Target, TonB-dependent receptor-like beta-barrel domain-containing protein from Acidobacteriota: MRHRFALSSVLDIPAYRRTEWTRLLTQNWHFTTIYQVQSGMPFTISVFGDTANAGTVLGENPIRANYTGQPIFGAGTHTAEKWFNPAAFATPAAYTFGDVGRNSVYGPRLQSLDIALARGFRLSERVGLQFRGEAFNALNQVNLGTPNRFVNTPQFGTITMAMTPGRELQVSARVSF
Starting binder, a 67-residue minibinder: GPPLEIELIIRPIDKPLNPPDDSFPIEIIRDEDGHLKLDITLRIYDPDRDILIEIFFYIYNLEALLQ

Here is the predicted structure of the unmutated complex.
């Protein structure tokens, strides 16, 4: 099952009003954050093609793999090159179906931190101006996609695609009258 | 009535996942509160640098200019 957590916060940074200089430098700043974490997508370890001779179309209702009894995760796992131990799974015997559970392995977690910093100015009684800078995925987290789940392929257990873009920046100016 | 607001947003996106074709749509739409909004969007993708630049120009409560 996939789970998602998101936390948002807004901070109005208080001005330091000891002098006119410090008041002008520190007033009307706003800082916001959004942090999210999402559990990895579950997937089924499968065989590419029809080793059970069940007449399935390629990629449709794929035949499940067998467990070998070796651990799924351990030293060297949780990387793009080796998300799980490929030796934990095997192609089942001809004319048989595998024993791997449906959606029994989870892919990489998604993490993202978005931040924003804004500064407002009151230009007159009616005219306001705000500048804003934002960073989406500010930590430039590599959020890897789902691993190759097909035991009989050379890329079994590897991840070749990212789920999200890297850090995205945005600047804006808003005038209200 | 609500204030006239003008907003300019510049958004560079490095290595976009699904880079779009270049575009420059100009639209006048009604927002959720029923006010007219001008929406000018520029999207330019540079394949040599693999960067997408989006520029958004909004005028909120556009009818305040028309009265």
């Amino acid at each position: 099952m996939r789970h998602r957590f998101a936390l948002s916060s807004v901070l109005d940074i208080p001005a330091y009003r000891r002098t006119e200089w410090t008041r002008l430098l520190t007033q009307n700043w706003h800082f916001t954050t959004i942090y999210q974490v999402q559990s990895g997508m579950p997937f089924t370890i499968s065989v590419f093609g029809d080793t059970a001779n069940a007449g399935t179309v390629l990629g449709e209702n794929p035949i499940r793999a067998n467990y070998t009894g070796q651990p799924i995760f351990g030293a060297g796992t949780h990387t793009a090159e080796k998300w799980f131990n490929p030796a934990a799974f095997a192609t089942p015997a001809a004319y048989t179906f595998g024993d791997v559970g449906r959606n029994s392995v989870y892919g990489p977690r998604l993490q993202s931190l978005d931040i924003a910093l804004a500064r407002g100015f009151r230009l007159s009684e009616r005219v306001g101006l705000q500048f804003r800078g934002e960073a989406f995925n500010a930590l430039n987290q590599v959020n890897l996609g789902t691993p190759n789940r097909f035991v009989n392929t050379p890329q079994f257990g590897t991840i070749t695609m990212a789920m999200t873009p890297g850090r995205e920046l945005q600047v804006s100016a808003r005038v209200s009258f | 009535g609500p204030p006239l607001e003008i907003e300019l947003i510049i958004r560079p996106i490095d290595k976009p996942l699904n880079p779009p074709d270049d575009s420059f749509p100009i639209e006048i739409i009604r927002d959720e509160d029923g006010h007219l909004k001008l929406d000018i969007t520029l999207r330019i993708y540079d394949p040599d640098r693999d960067i997408l630049i989006e520029i958004f120009f909004y005028i909120y409560n556009l009818e305040a200019l028309l009265q």

Every structure and every ranking here comes from computer modelling, not from an experiment, so whether any of these designs truly binds is unknown.

## Candidate 1: position 60

The substitution is p.Tyr60Phe, on the binder's fourth strand. Predicted affinity is essentially unchanged from the starting design, which remains the baseline. Tyr60 only grazes the target's Arg174, and Phe60 has no steady contact at all. The lost hydroxyl probably matters little because it was doing little at the interface.

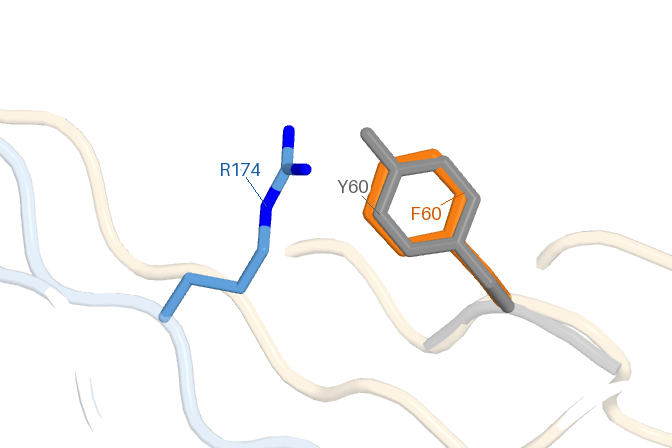
Close-up of p.Tyr60Phe near target Arg174, with the old side chain in gray, the new one in orange and the target in blue. The close-ups each come from a single predicted structure, whose polar contacts are dashed; a bond that most other predictions lack is treated as absent in the text.

## Candidate 2: positions 4 and 7

p.Leu4Ile + p.Glu7Asp changes two residues on the binder's first strand. The pair is predicted to boost binding and becomes the baseline. Ile4 keeps Leu4's backbone hydrogen bond with the target's Phe177 and its packing against that ring. Asp7 keeps Glu7's salt bridge with Arg174. Farther along the strand, Pro12 and Asp14 gain backbone hydrogen bonds with Leu169 and Gly166. Ile4 may help because its branched side chain suits a beta strand, but the two changes are not separated here.

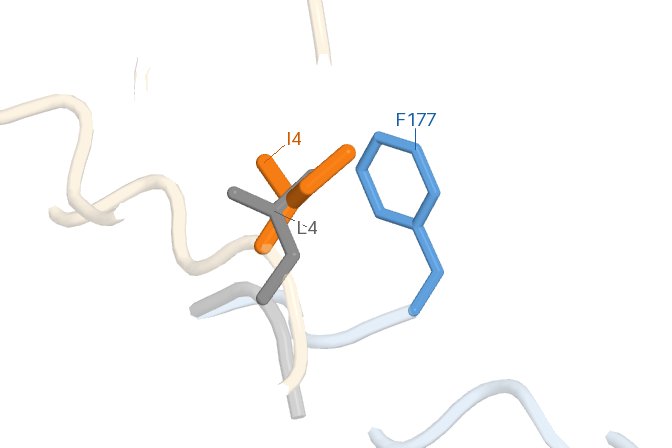
Close-up of p.Leu4Ile beside target Phe177.

## Candidate 3: position 12

p.Pro12Phe, late in the first strand, is superior to the baseline by the score and replaces it. Pro12 has a backbone hydrogen bond with the target's Leu169 and packs against it; Phe12 keeps the bond but not the packing. Elsewhere, the binder's Arg11 gains a side-chain hydrogen bond to Gln170, and Glu5 now packs against Arg174. A likely reason is that proline's ring restricts the backbone, while phenylalanine sits easily in a strand.

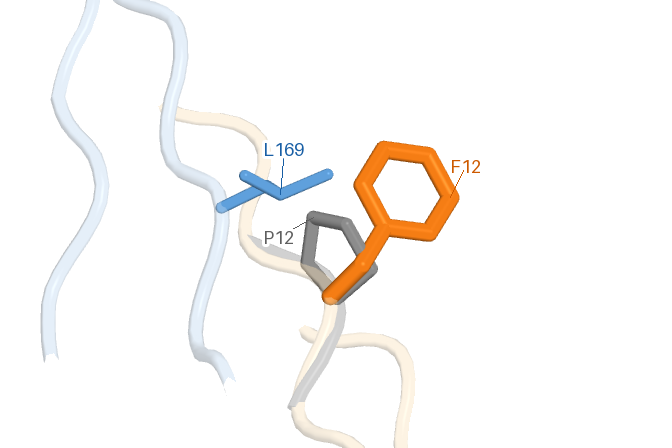
Close-up of p.Pro12Phe beside target Leu169.

## Candidate 4: position 7

The substitution p.Asp7Glu restores the original residue at this first-strand position. It leaves predicted affinity about level, and the baseline stays. Asp7 packs against the target's Arg174 and forms a salt bridge with it; Glu7 keeps only the packing. Both carry the same negative charge, which may be why the exchange costs so little.

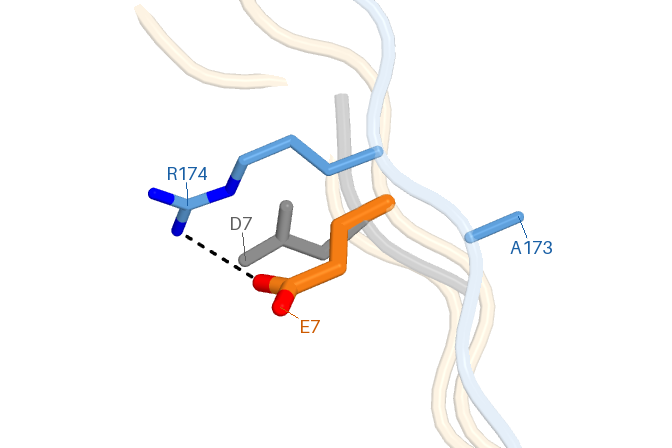
Close-up of p.Asp7Glu near target Ala173 and Arg174.

## Candidate 5: positions 7 and 60

p.Asp7Glu + p.Tyr60Ser joins the previous change to a new one on the fourth strand. By the score it is neither better nor worse than the baseline, which is kept. Glu7 again packs on Arg174 without the salt bridge, and Ser60 touches nothing steadily. The binder's Glu5 also loses its packing and salt bridge with Arg174. The contacts alone would suggest a loss, and they do not explain why none is predicted.

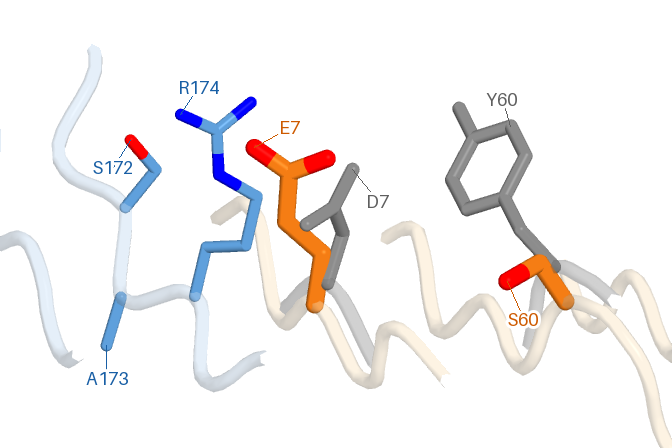
Close-up of p.Asp7Glu + p.Tyr60Ser near target Ser172, Ala173 and Arg174.

## Candidate 6: position 13

With p.Ile13Gly, near the end of the first strand, predicted affinity holds steady and the baseline does not change. Ile13 packs against the target's Glu168, whereas Gly13 merely brushes Arg167 and Glu168. Packing a greasy side chain against a charged one probably earns little, so there is little to lose.

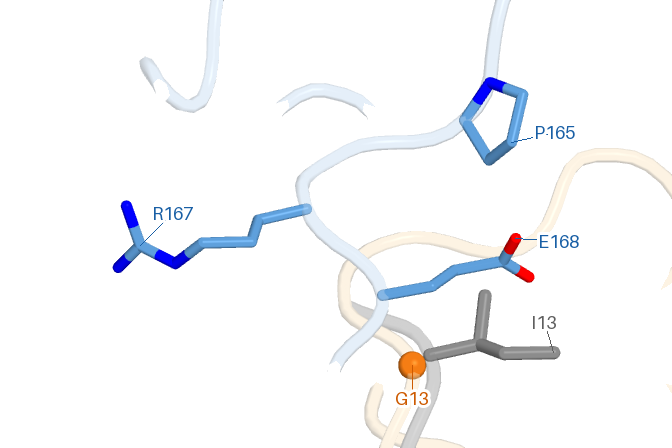
Close-up of p.Ile13Gly near target Pro165, Arg167 and Glu168.

## Candidate 7: position 7 again

p.Asp7Tyr replaces a small acid with a large aromatic residue. No real change in affinity is predicted, and the baseline carries on. Asp7's salt bridge with Arg174 gives way to a hydrogen bond from Tyr7, which also packs on that arginine, while Glu5 stops packing there. Tyrosine can offer both polar and aromatic contact to an arginine, which may offset the lost charge pair.

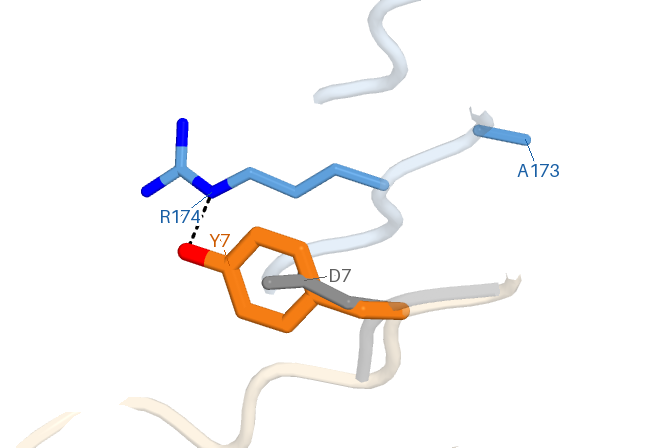
Close-up of p.Asp7Tyr near target Ala173 and Arg174.

## Candidate 8: positions 5, 6, 9 and 14

p.Glu5Asp + p.Ile6Val + p.Ile9Tyr + p.Asp14Pro alters four first-strand residues. Together they are predicted to diminish binding, so the baseline stands. Asp5 keeps the salt bridge with Arg174 and adds a hydrogen bond to Ser176. Val6 keeps its backbone bond with Val175 but no longer packs on Phe177, and Tyr9 still packs on Gln170 and Ser172. Pro14 loses Asp14's backbone bonds with Gly166 and Arg167, and the binder's Leu17 comes away from Ala162, Met163 and Thr164. Proline, which has no backbone N–H, is a plausible culprit, though nothing isolates it.

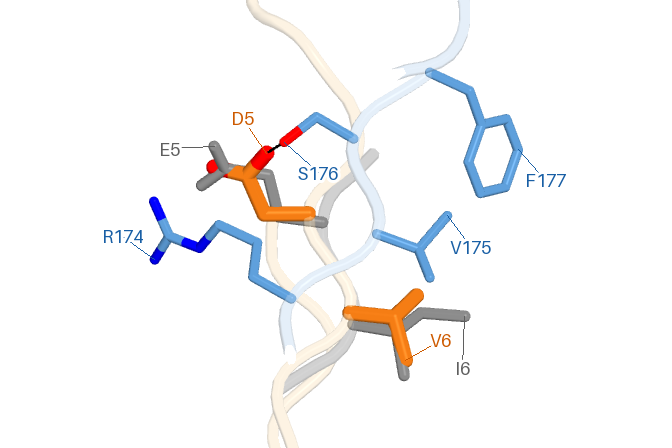
Close-up of p.Glu5Asp and p.Ile6Val near target Arg174, Val175, Ser176 and Phe177.

## Candidate 9: positions 3 and 5

p.Pro3Ile + p.Glu5Arg changes a loop residue and a first-strand residue. Predicted affinity stays much the same, and so does the baseline. Ile3 gains a backbone hydrogen bond with Phe177, where Pro3 had little contact. Arg5 gives up Glu5's salt bridge and places a like charge close to the target's Arg174. The gain at position 3 may offset that repulsion, but the pair cannot show it.

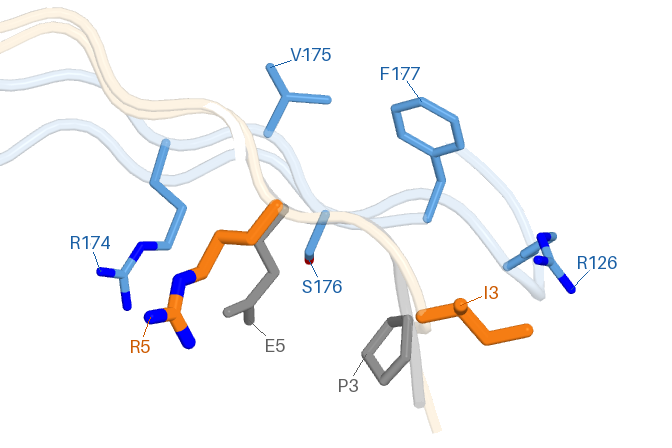
Close-up of p.Pro3Ile + p.Glu5Arg near target Arg126, Arg174, Val175, Ser176 and Phe177.

## Candidate 10: positions 10 and 11

p.Ile10Thr + p.Arg11Tyr, midway along the first strand, is inferior to the baseline by the score and is dropped. Thr10 keeps the backbone hydrogen bond with Val171, and Tyr11 keeps both the hydrogen bond to Gln170 and the packing on it. The listed contacts therefore do not account for the fall. One possibility is the loss of Arg11's positive charge near the target's Glu168.

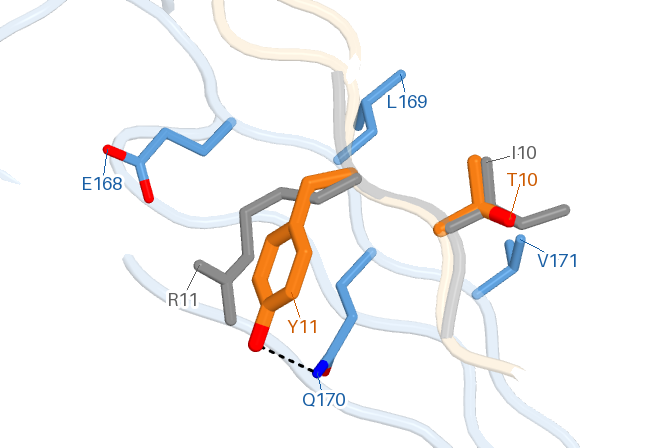
Close-up of p.Ile10Thr + p.Arg11Tyr near target Glu168, Leu169, Gln170 and Val171.

## Candidate 11: positions 4 and 11

For p.Ile4Phe + p.Arg11Asn, again on the first strand, predicted affinity is lower, and the baseline holds. Phe4 keeps the backbone bond and the packing with Phe177, and Asn11 keeps its contacts with Gln170. Glu5 loses its salt bridge with Arg174. As in the previous candidate, a positive charge disappears from position 11, which may contribute, but Phe4 could be equally responsible.

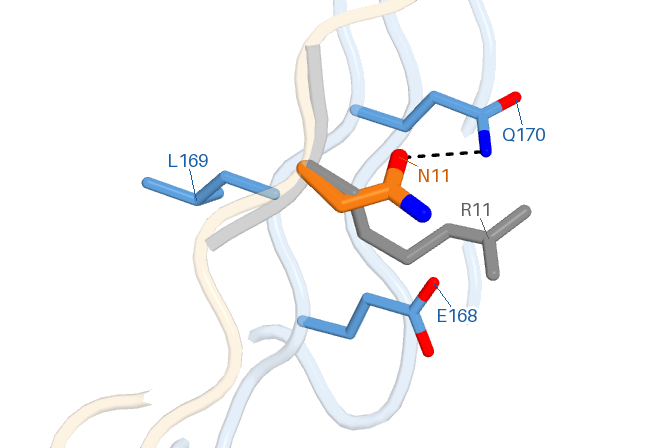
Close-up of p.Arg11Asn near target Glu168, Leu169 and Gln170.

## Candidate 12: position 12

The substitution p.Phe12Leu trades an aromatic side chain for a smaller aliphatic one. It ranks level with the baseline, which is retained. Both residues form the same backbone hydrogen bond with Leu169, and neither side chain packs there, so the aromatic ring itself seems unimportant.

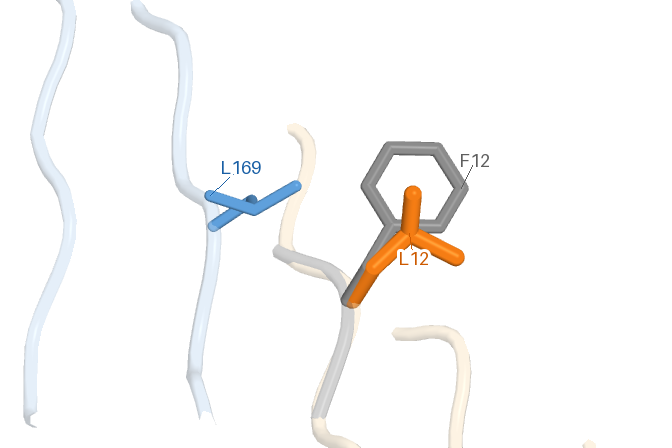
Close-up of p.Phe12Leu beside target Leu169.

## Candidate 13: positions 7, 12, 14 and 15

p.Asp7Glu + p.Phe12Lys + p.Asp14Leu + p.Lys15Arg changes three strand residues and one in the loop that follows. The set is expected to enhance affinity and becomes the baseline. Glu7 packs on Arg174 without Asp7's salt bridge, and Lys12 keeps the backbone bond with Leu169. Leu14 keeps the backbone bonds with Gly166 and Arg167 and packs on both, where Asp14 packed only on Gly166. Lys15 had slight contact with the target; Arg15 forms hydrogen bonds to Asn140 and to the backbone of Gln141. Arginine's capacity for several hydrogen bonds may help, but the credit belongs to the set.

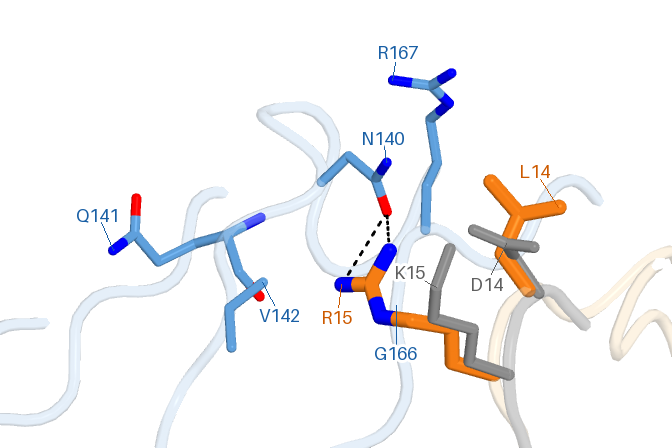
Close-up of p.Asp14Leu and p.Lys15Arg near target Asn140, Gln141, Val142, Gly166 and Arg167.

## Candidate 14: positions 3 and 8

p.Pro3Leu + p.Leu8Met pairs a loop change with one in the middle of the first strand. Predicted affinity falls sharply, and the baseline is kept. Pro3 has little contact with Phe177, while Leu8 has a backbone hydrogen bond with the target's Ala173. The model cannot place the altered binder reliably, so there are no new contacts to compare and the cause stays open.

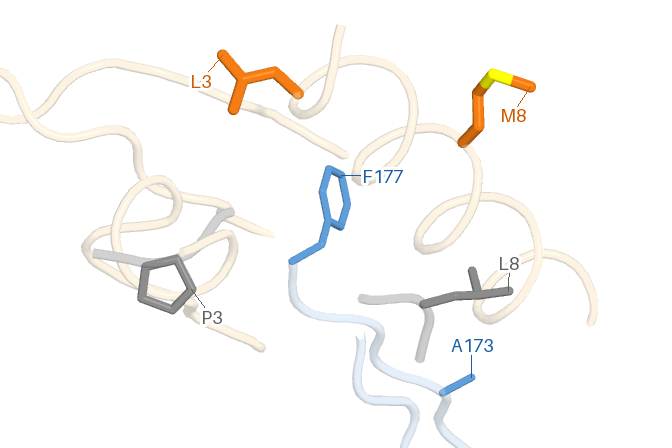
Close-up of p.Pro3Leu + p.Leu8Met near target Ala173 and Phe177, with the variant laid onto the earlier design's pose.

## Candidate 15: position 6

With p.Ile6Phe on the first strand, predicted affinity barely moves, and the baseline stays in place. Phe6 keeps the backbone bond with Val175 and the packing on Phe177, but not the packing on Val175. Arg11 also loses its salt bridge with Glu168, and Leu14 its packing on Arg167. Aromatic contact with Phe177 may compensate for some of this.

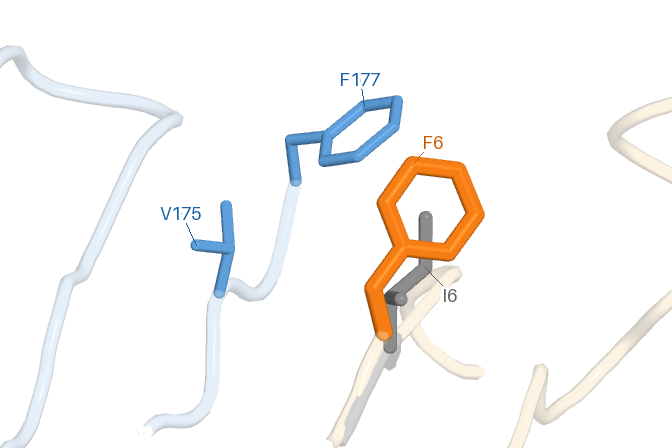
Close-up of p.Ile6Phe near target Val175 and Phe177.

## Candidate 16: positions 3, 7, 10 and 14

p.Pro3Lys + p.Glu7Ala + p.Ile10Ala + p.Leu14Asn spreads four changes from the loop along the first strand. The score sees no meaningful difference, and the baseline is unchanged. Lys3 packs on Phe177 and hydrogen-bonds to the backbone of Arg126, but sits near the like charge of Arg122. Ala7 still packs on Arg174, while Ala10 and Asn14 keep their backbone bonds. Asn14 no longer packs on Arg167. The preserved backbone pairing may explain the steady result.

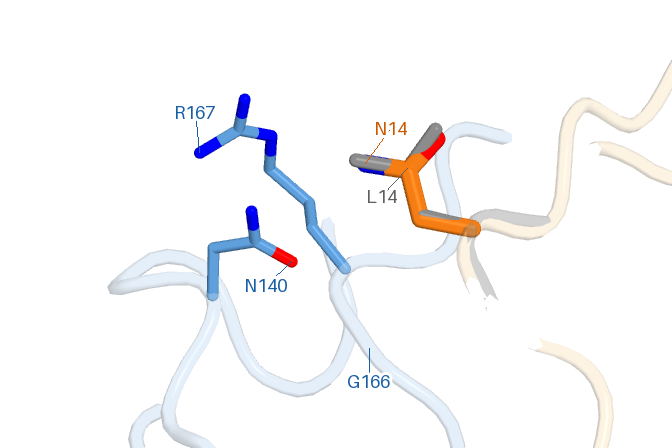
Close-up of p.Leu14Asn near target Asn140, Gly166 and Arg167.

## The final design

Candidate 13 is the overall best, with predicted affinity far higher than that of the starting design: GPPIEIELIIRKILRPLNPPDDSFPIEIIRDEDGHLKLDITLRIYDPDRDILIEIFFYIYNLEALLQ

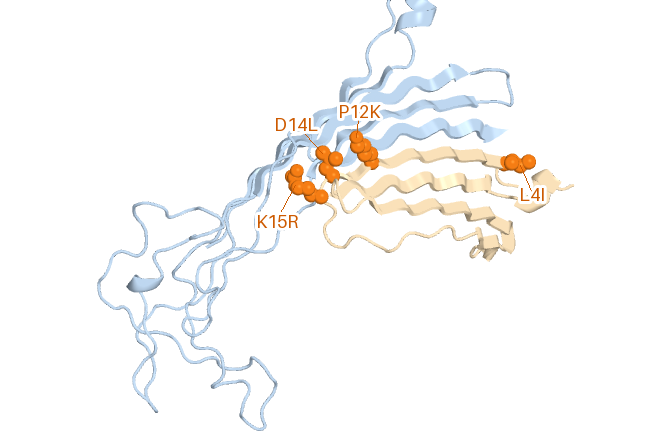
The whole final complex, with the target in pale blue, the binder in pale orange and the side chains that differ from the start as orange spheres.

## What this target wants

The predictions favor a binder strand that pairs along the target's exposed strand, from Gly166 to Phe177. Binder positions 4, 6, 8, 10, 12 and 14 carry the backbone hydrogen bonds, so they first need residues that sit comfortably in a strand. Isoleucine is the favored choice at 4. Position 6 accepts isoleucine or phenylalanine beside Phe177, and position 12 accepts phenylalanine or leucine, with lysine present in the best design. Proline is best avoided at 12, and probably at 14, where it was tried only alongside other changes.

Between these, side chains at 5, 7, 9, 11 and 13 meet a more polar surface. Position 7, facing Arg174, is forgiving: acids and tyrosine rank alike, and alanine is tolerated within a set. Keeping arginine at 11, near Glu168 and Gln170, is the cautious choice, since both candidates that lack it are predicted to be weaker, though each carries a second change. Position 13 tolerates even glycine.

Arginine at 15, reaching Asn140 and Gln141, and leucine at 14 both belong to the best design, but their separate worth is untested. Leucine at 8 is best left alone until methionine is tried there by itself. Position 60 offers little to gain.